# Mutating a nanobody against GTP pyrophosphokinase

The target was GTP pyrophosphokinase from Eubacteriales.

Target sequence: MLEKAIEIAVEAHRGQIDKAGKEYILHPMRVMLRGRNDTEMIVGILHDVVEDTPITIDMLRLEGFSEDILTAIECVTKRRGESYGTFIDRVLTNPLATQVKLYDMEDNMNRDRIPYPTPKDEARFRKYEKYHKVILQQLKEYQKAGLI

Starting nanobody, numbered sequentially along the chain: QVQLQESGGGLVQPGGSLRLSCAASGFTSSIKMYGWFRQAPGKEREFVAASFARISLGNYADSVKGRFTISTDNAKNTVYLQMNSLNSGDTAVYYCAAQVTPSKTMDTEEAYDYWGQGTQVTVSS

Predicted starting complex, target first:
């Protein structure tokens, strides 16, 4: 399933570029490589395909991805009109989604990829710093409970 | 810069099958997705199915799910629509479409930059 997930993500993101002018697929690849097992890697490589491409959860289900993976992907997909705080609250309900969101957020917080940040970029980094602490605290609680 | 030619349309009996083909030519390496749309007399053109050009990962209109299968042969720059269990509601002109400019959707006409001339499919009553 991991090789299939990589193939899907590459084709889904083909032609997309990031703010630094690089192929967007490099971001989900870096998130995937943080994964500690195949499940985290699959969610990592696929985490933006529903948000940023025409691919749907139902399409992924038909490809044979497990419901645990699909639920985590859905949790990390921000909905239209949803506040960022509400979005993070939903992510935090799922241990797998929470772990992958940590990897995602740490990649997004890498200022080295944006050499001349705008005021909008700076506001986004401050938001990430706030919620990074929230995510780390929730992961500590999950580790205490034996869920990760 | 991309040309699309449909083929394989025709007359079939209810419950029958047809396979449509669409051959792409020109600047085909830029094609990200293929789509199939159809237009019945007096109706607006509607989405049928779409797939990525380099992998056969398909999306379908509810009315054709389980009966139609989209597939691609990227080496031949060709997309197919296998239509099974045809009924009179499938009678239409079928159009092939190609997306070059990335879009957030695959089921809207606006997602596609190039269109074929269409092929008639008629399911006899």
């Amino acid at each position: 399933m991991l090789e299939k997930a990589i193939e899907i993500a590459v084709e889904a993101h083909r032609g997309q570029i990031d703010k630094a002018g690089k192929e967007y697929i490099l971001h989900p690849m870096r998130v995937m490589l943080r994964g500690r097992n195949d499940t985290e890697m699959i969610v990592g490589i696929l985490h933006d395909v529903v948000e940023d491409t025409p691919i749907t959860i139902d399409m992924l289900r038909l490809e044979g991805f497990s419901e645990d993976i699909l639920t985590a992907i859905e949790c990390v997909t921000k909905r239209r009109g949803e506040s960022y705080g509400t979005f993070i609250d939903r992510v935090l309900t799922n241990p797998l989604a929470t772990q992958v969101k940590l990897y995602d957020m740490e990649d997004n917080m890498n200022r080295d990829r944006i050499p001349y940040p705008t005021p909008k970029d700076e506001a986004r980094f401050r938001k990430y710093e706030k919620y990074h602490k929230v995510i780390l605290q929730q992961l500590k609680e999950y580790q205490k409970a034996g869920l990760i | 810069q991309v040309q699309l030619q449909e083929s394989g349309g025709g007359l079939v009996q209810p419950g029958g099958s047809l396979r449509l083909s669409c051959a792409a030519s020109g600047f085909t390496s830029s094609i990200k997705m293929y789509g199939w749309f159809r237009q019945a007399p007096g109706k607006e053109r509607e989405f049928v199915a779409a797939s990525f050009a380099r992998i056969s990962l398909g999306n379908y209109a509810d009315s054709v799910k389980g009966r139609f299968t989209i597939s691609t042969d990227n080496a031949k720059n060709t997309v197919y629509l296998q239509m099974n269990s045809l009924n009179s509601g499938d009678t239409a002109v079928y159009y092939c479409a190609a997306q070059v400019t990335p879009s957030k959707t695959m089921d809207t006409e606006e997602a596609y930059d190039y269109w074929g001339q269409g092929t008639q499919v008629t399911v006899s009553s």

All structures and binding outcomes described here were computed, and none was measured.

## The CDR loops and the interface rim

The first candidate modeled was M33L/Y112F, and it appeared to enhance binding. Neither binder position, 33 in CDR1 or 112 in CDR3, made a lasting contact with the target before or after, so the contacts did not explain the gain. The double mutant became the template, the design on which further mutations were made.

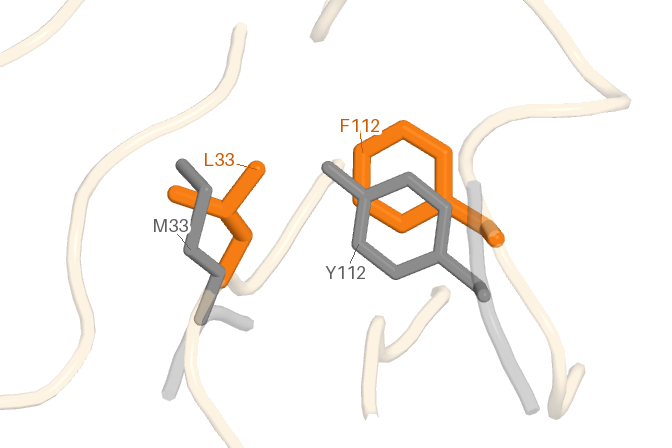
Close-up of M33L/Y112F, with old side chains gray and new ones orange; target residues, blue in close-ups, are too distant to appear here. These views use one predicted model apiece and draw its polar contacts as dashes; the text counts only contacts that most of the models share.

With R54K/S56Y in CDR2, the binder's hold was predicted to loosen. Binder Arg54 had rested against target Glu11 and Arg14, despite sharing the latter's positive charge. Lysine kept the Glu11 contact and the charge conflict but no longer packed against Arg14. Tyr56, like the serine, only grazed target Glu63, and binder Lys104 lost its hydrogen bond to the backbone of target Val50. Neither mutation could be blamed alone, and the template stayed.

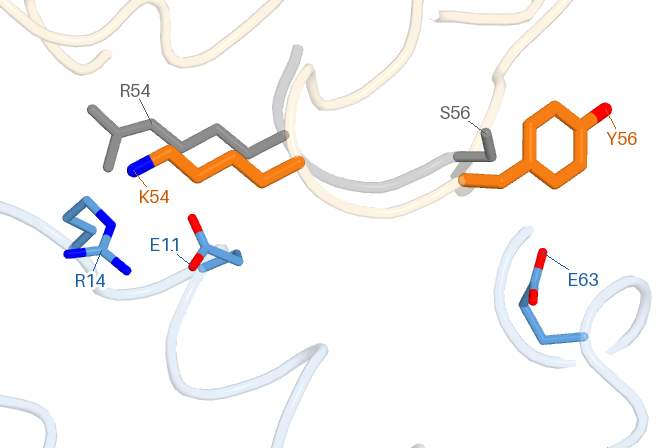
R54K/S56Y with target Glu11, Arg14 and Glu63.

The S56G/S103R variant's modeled engagement remained about steady. Binder position 56 still only brushed target Glu63, and position 103 in CDR3 did the same at target Pro54, which may be why such different side chains were tolerated. Binder Pro102 gained contact with target Gly15, while Leu57 left target Ile8 and Lys104 lost its hydrogen bond. The pair was not kept.

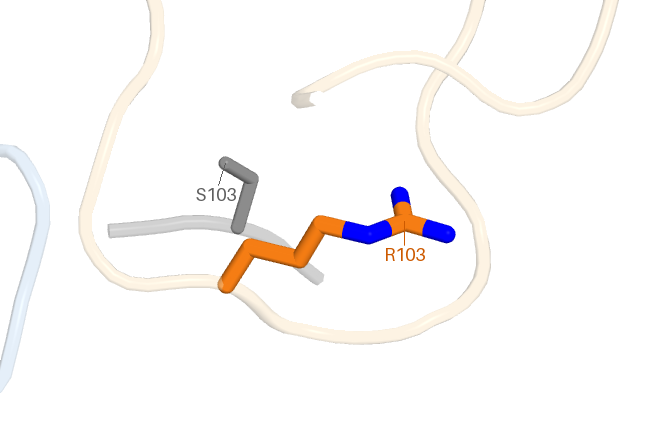
S103R, with no target residue near enough to be drawn.

## CDR2 and the target's helices

Next came S56H/L57T, which appeared to impair binding severely in the model. Binder Leu57 had reached across target Ile8, Ile55, Met59 and Glu63, a largely hydrophobic patch, whereas the shorter, more polar threonine reached only Met59. His56 stayed marginal. Binder Phe52 also came off target Glu11, Asn59 came off target Met59, and the Lys104 hydrogen bond disappeared. Uncovering the patch was a plausible cause, though not an isolated one, and both mutations were dropped.

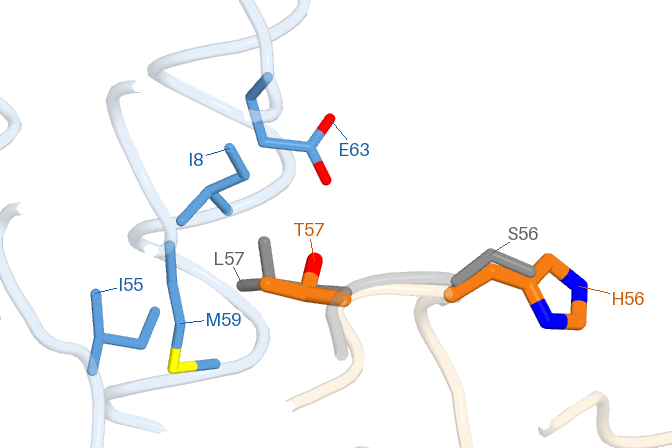
S56H/L57T with target Ile8, Ile55, Met59 and Glu63.

With L57N alone, the predicted hold loosened sharply. Asparagine, close to leucine in size but polar, kept the contact with target Met59 and hydrogen-bonded to Glu63, yet lost both target isoleucines. Neither that bond nor new packing by binder Lys32 and Pro102 compensated. Position 57 seemed to need a nonpolar side chain, and the leucine stayed.

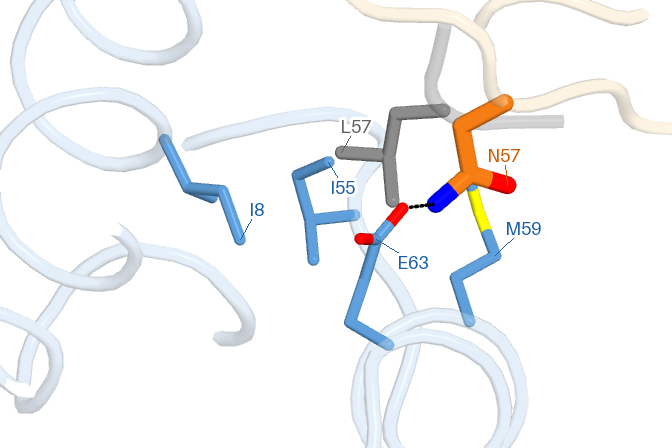
L57N with target Ile8, Ile55, Met59 and Glu63.

The F52T/I55V variant's computed engagement faded. Both mutations shortened CDR2 side chains. Binder Phe52 had covered target Glu11, Ala12 and Ile55, and threonine gave up Ala12. The binder's own Ile55 had lain along target Glu7, Ile8 and Glu11, and valine gave up Ile8. The backbones of binder Ala53 and Arg54 gained hydrogen bonds to Glu11, while Leu57 lost target Met59. New polar bonds again seemed a poor exchange for nonpolar packing, and the template stood.

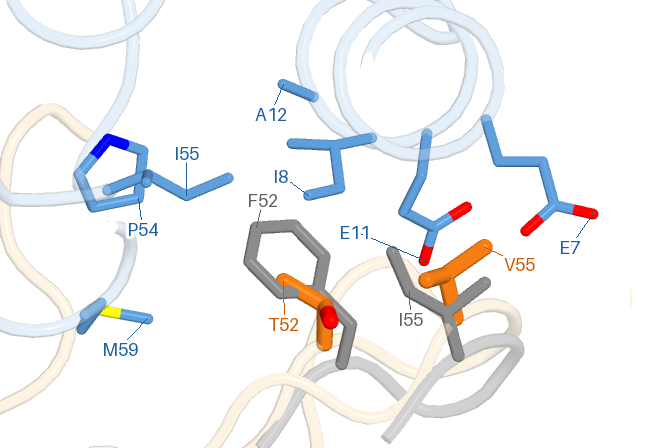
F52T/I55V with target residues including Glu7, Ile8, Glu11, Ala12 and Ile55.

When F52Q/L57W was modeled, it appeared to impair binding greatly. The binder could not be placed reliably, so no new contacts could be read. Glutamine removed an aromatic ring from the interface, and tryptophan may have been too bulky for the leucine's site, but either explanation was conjecture. Neither mutation was retained.

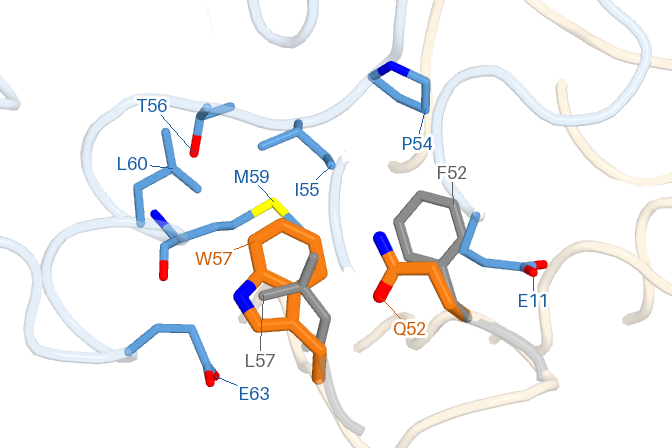
F52Q/L57W laid onto the template's pose, with target residues including Glu11, Pro54, Ile55, Met59 and Glu63.

## CDR2, CDR3 and the surfaces they face

With R54K/S103T present, the predicted grip held about level, and the template was unchanged. Binder Lys54 touched target Glu11, this time without either the packing or the charge conflict at Arg14, and Thr103 only skimmed target Pro54. Since lysine was tolerated here, the earlier loss with R54K/S56Y probably involved the tyrosine or that particular pairing.

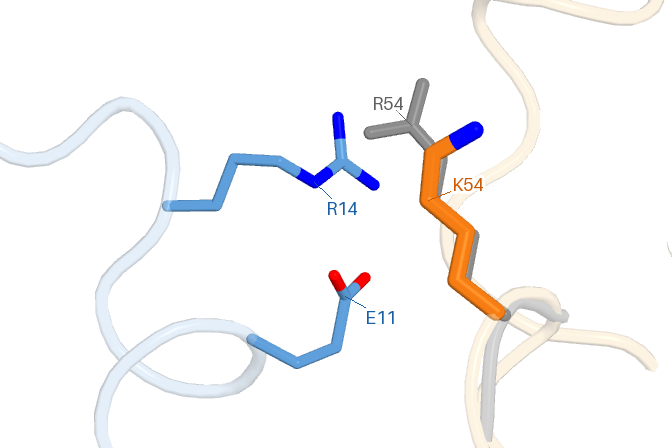
R54K with target Glu11 and Arg14.

The G58L/K104R variant's engagement was expected to remain steady. Binder Lys104 had packed against target Asp52 and bonded to the Val50 backbone, whereas arginine merely brushed the target loop from Glu51 to Pro54. Leu58, like glycine, hardly reached target Met59. Binder Ile31 gained a backbone hydrogen bond to target Arg14 and Pro102 met target Gly15, while binder Ile55 and Leu57 lost target Ile8 and Met59, respectively. Gains and losses may have canceled, and the pair was set aside.

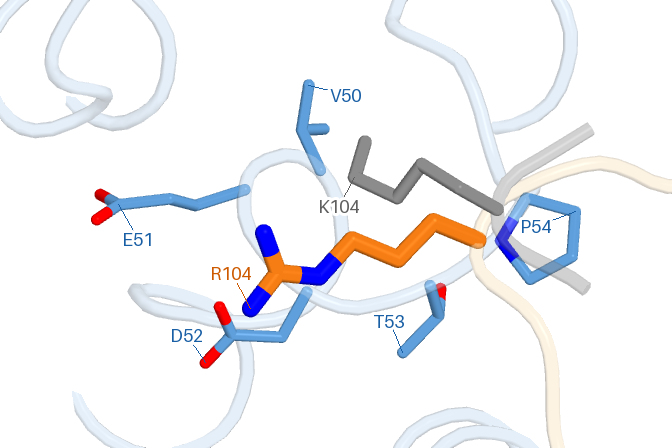
K104R with the target stretch from Val50 to Pro54.

The candidate F52I/I55F appeared to weaken modeled binding drastically. No trustworthy placement emerged to compare with the template's packing around target Glu11. Both side chains were still hydrophobic, the ring and the branched chain having simply traded places, which suggested that shape mattered as well as greasiness. The swap was discarded.

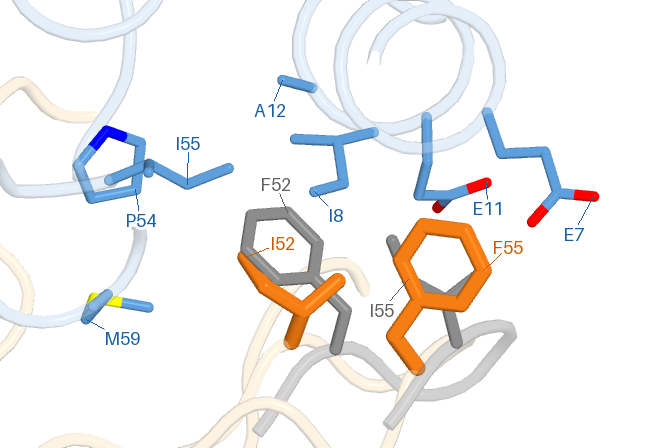
F52I/I55F with target residues including Glu7, Ile8, Glu11, Ala12 and Ile55.

With G58T/S103G, the binder's hold was predicted to tighten. Neither new residue made much contact: Thr58 grazed target Met59, and Gly103 skirted target Asp52, Thr53 and Pro54. Around them, binder Ile31 gained its backbone bond to target Arg14, Phe52 shifted from target Glu11 to Pro54, and Pro102 met target Gly15. Leu57 lost target Met59, and Lys104 lost its hydrogen bond. Glycine may have let CDR3 settle differently, but the mutations were not separated. Together they formed the new template.

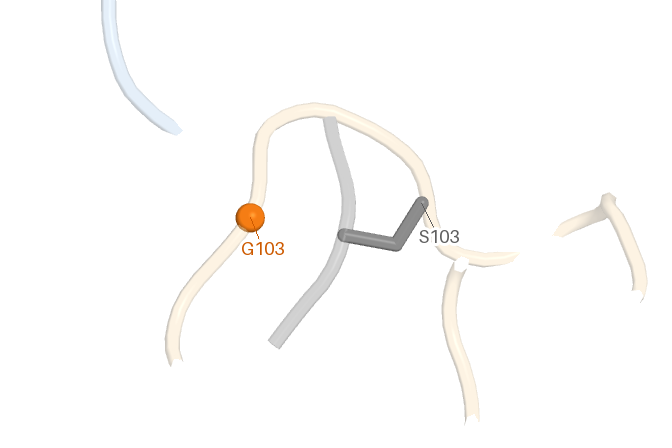
S103G, with no target residue within drawing distance.

The R54E/L57F variant's computed engagement stayed about the same. Binder Glu54 kept the contact with target Glu11 and shed both packing and repulsion at Arg14, perhaps trading one like-charged neighbor for another. Phe57 covered target Ile8, Ile55 and Glu63 as leucine had and added Met59, although binder Asn59 and Met106 lost that methionine. This fitted a nonpolar preference at position 57, but the pair was not adopted.

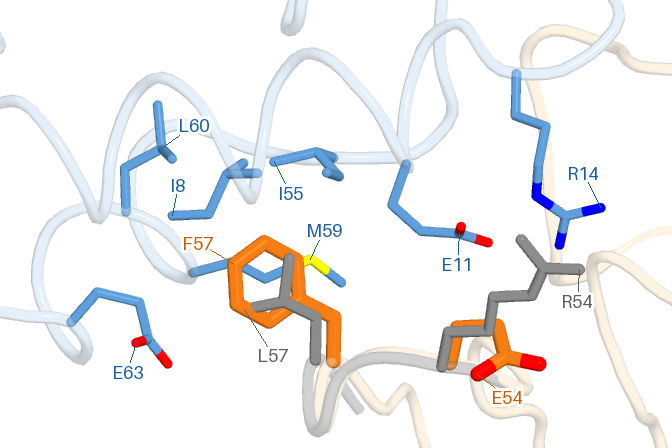
R54E/L57F with target residues including Ile8, Glu11, Arg14, Ile55, Met59 and Glu63.

## The target's helix and loop from Glu7 to Gln16

Modeling S29A/P102T suggested impaired binding. Binder position 29 in CDR1 had no persistent target contact in either form. In CDR3, Pro102 had lain against target Gly15 and Gln16, and threonine kept only Gln16. Losing proline's packing or rigidity was a reasonable explanation, though S29A could have contributed. The template kept both original residues.

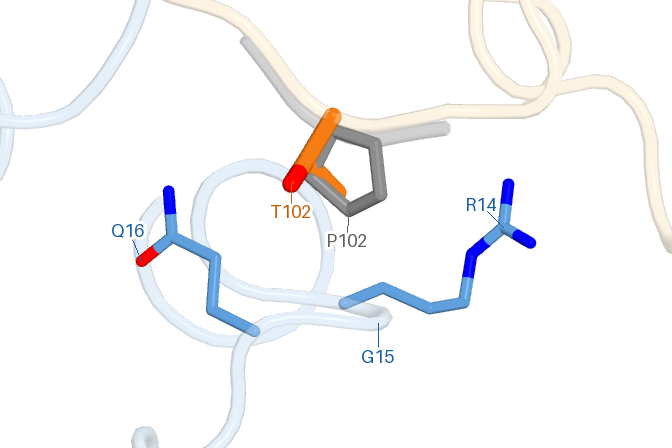
P102T with target Arg14, Gly15 and Gln16.

With I55M in the binder, the predicted hold tightened. In this template the isoleucine touched target Ile8 and Glu11, and methionine extended that to Glu7. Binder Phe52 regained Glu11, while Asn59 lost target Met59. The longer, flexible side chain probably fitted better along the helix, where even the glutamates offer nonpolar stems. The mutation joined the template.

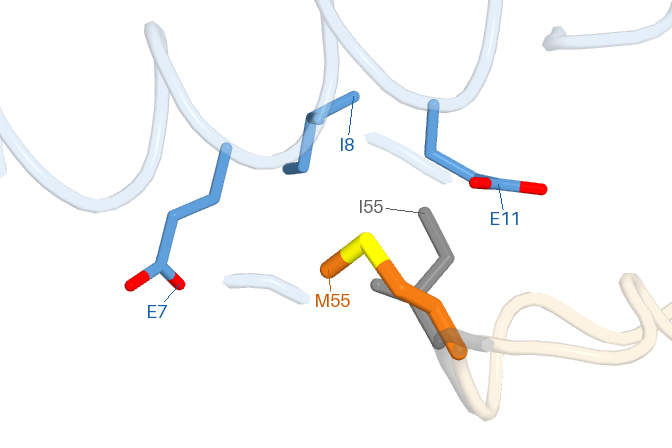
I55M with target Glu7, Ile8 and Glu11.

The K32L variant's modeled engagement remained roughly steady. Binder Lys32, in CDR1, had hydrogen-bonded to the backbone of target Ala12 and Arg14. Leucine packed against Arg14 instead, and the neighboring Ile31 lost its backbone bond. Here packing apparently could stand in for polar contacts, but with no gain the lysine stayed.

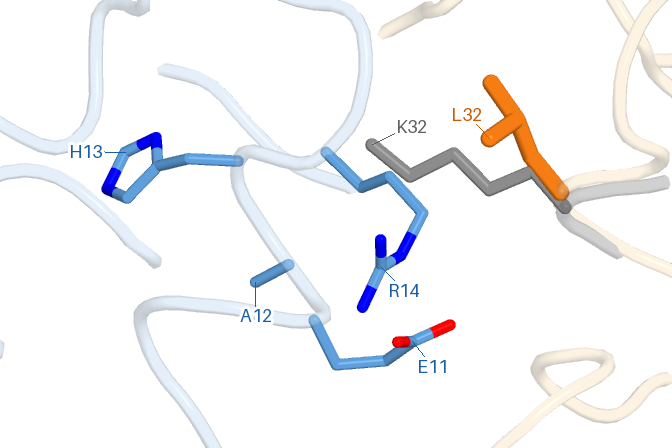
K32L with target Glu11, Ala12, His13 and Arg14.

## The interface as a whole

The best design carried M33L/I55M/G58T/S103G/Y112F. It was predicted to bind far better than the starting nanobody, and its interface was modeled with confidence.

Final sequence: QVQLQESGGGLVQPGGSLRLSCAASGFTSSIKLYGWFRQAPGKEREFVAASFARMSLTNYADSVKGRFTISTDNAKNTVYLQMNSLNSGDTAVYYCAAQVTPGKTMDTEEAFDYWGQGTQVTVSS

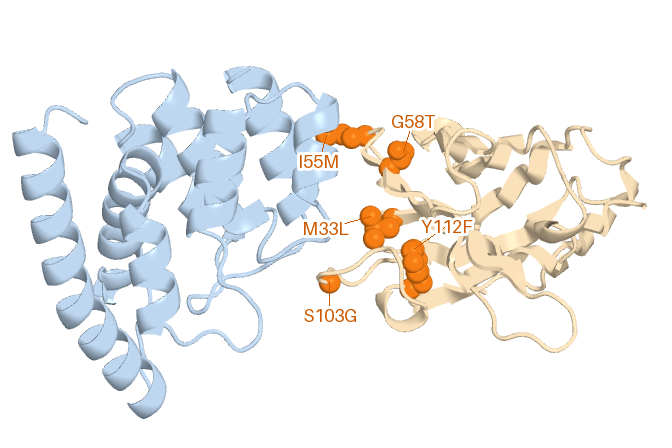
The whole final complex, with the target pale blue, the binder pale orange and side chains that differ from the start as orange spheres.

The predictions favored a hydrophobic CDR2 covering the target surface around Ile8, Glu11, Ala12 and Ile55. On the binder, that meant phenylalanine at 52, methionine at 55 and leucine at 57, where phenylalanine also seemed acceptable. The evidence was cleanest at 55 and 57, since Phe52 was never mutated alone.

Around that core, the favored binder set Pro102 against target Gly15 and Met106, which was never varied, against target Pro54 and Met59, while CDR1 hydrogen-bonded to target Ala12 and Arg14. Leu33 with Phe112, and Thr58 with Gly103, helped as pairs despite little or no direct contact. Binder positions 32, 54 and 104 tolerated some substitution. The predictions argued against polar residues at 57, against shrinking or swapping the side chains at 52 and 55, and against giving up CDR2's nonpolar packing for extra hydrogen bonds.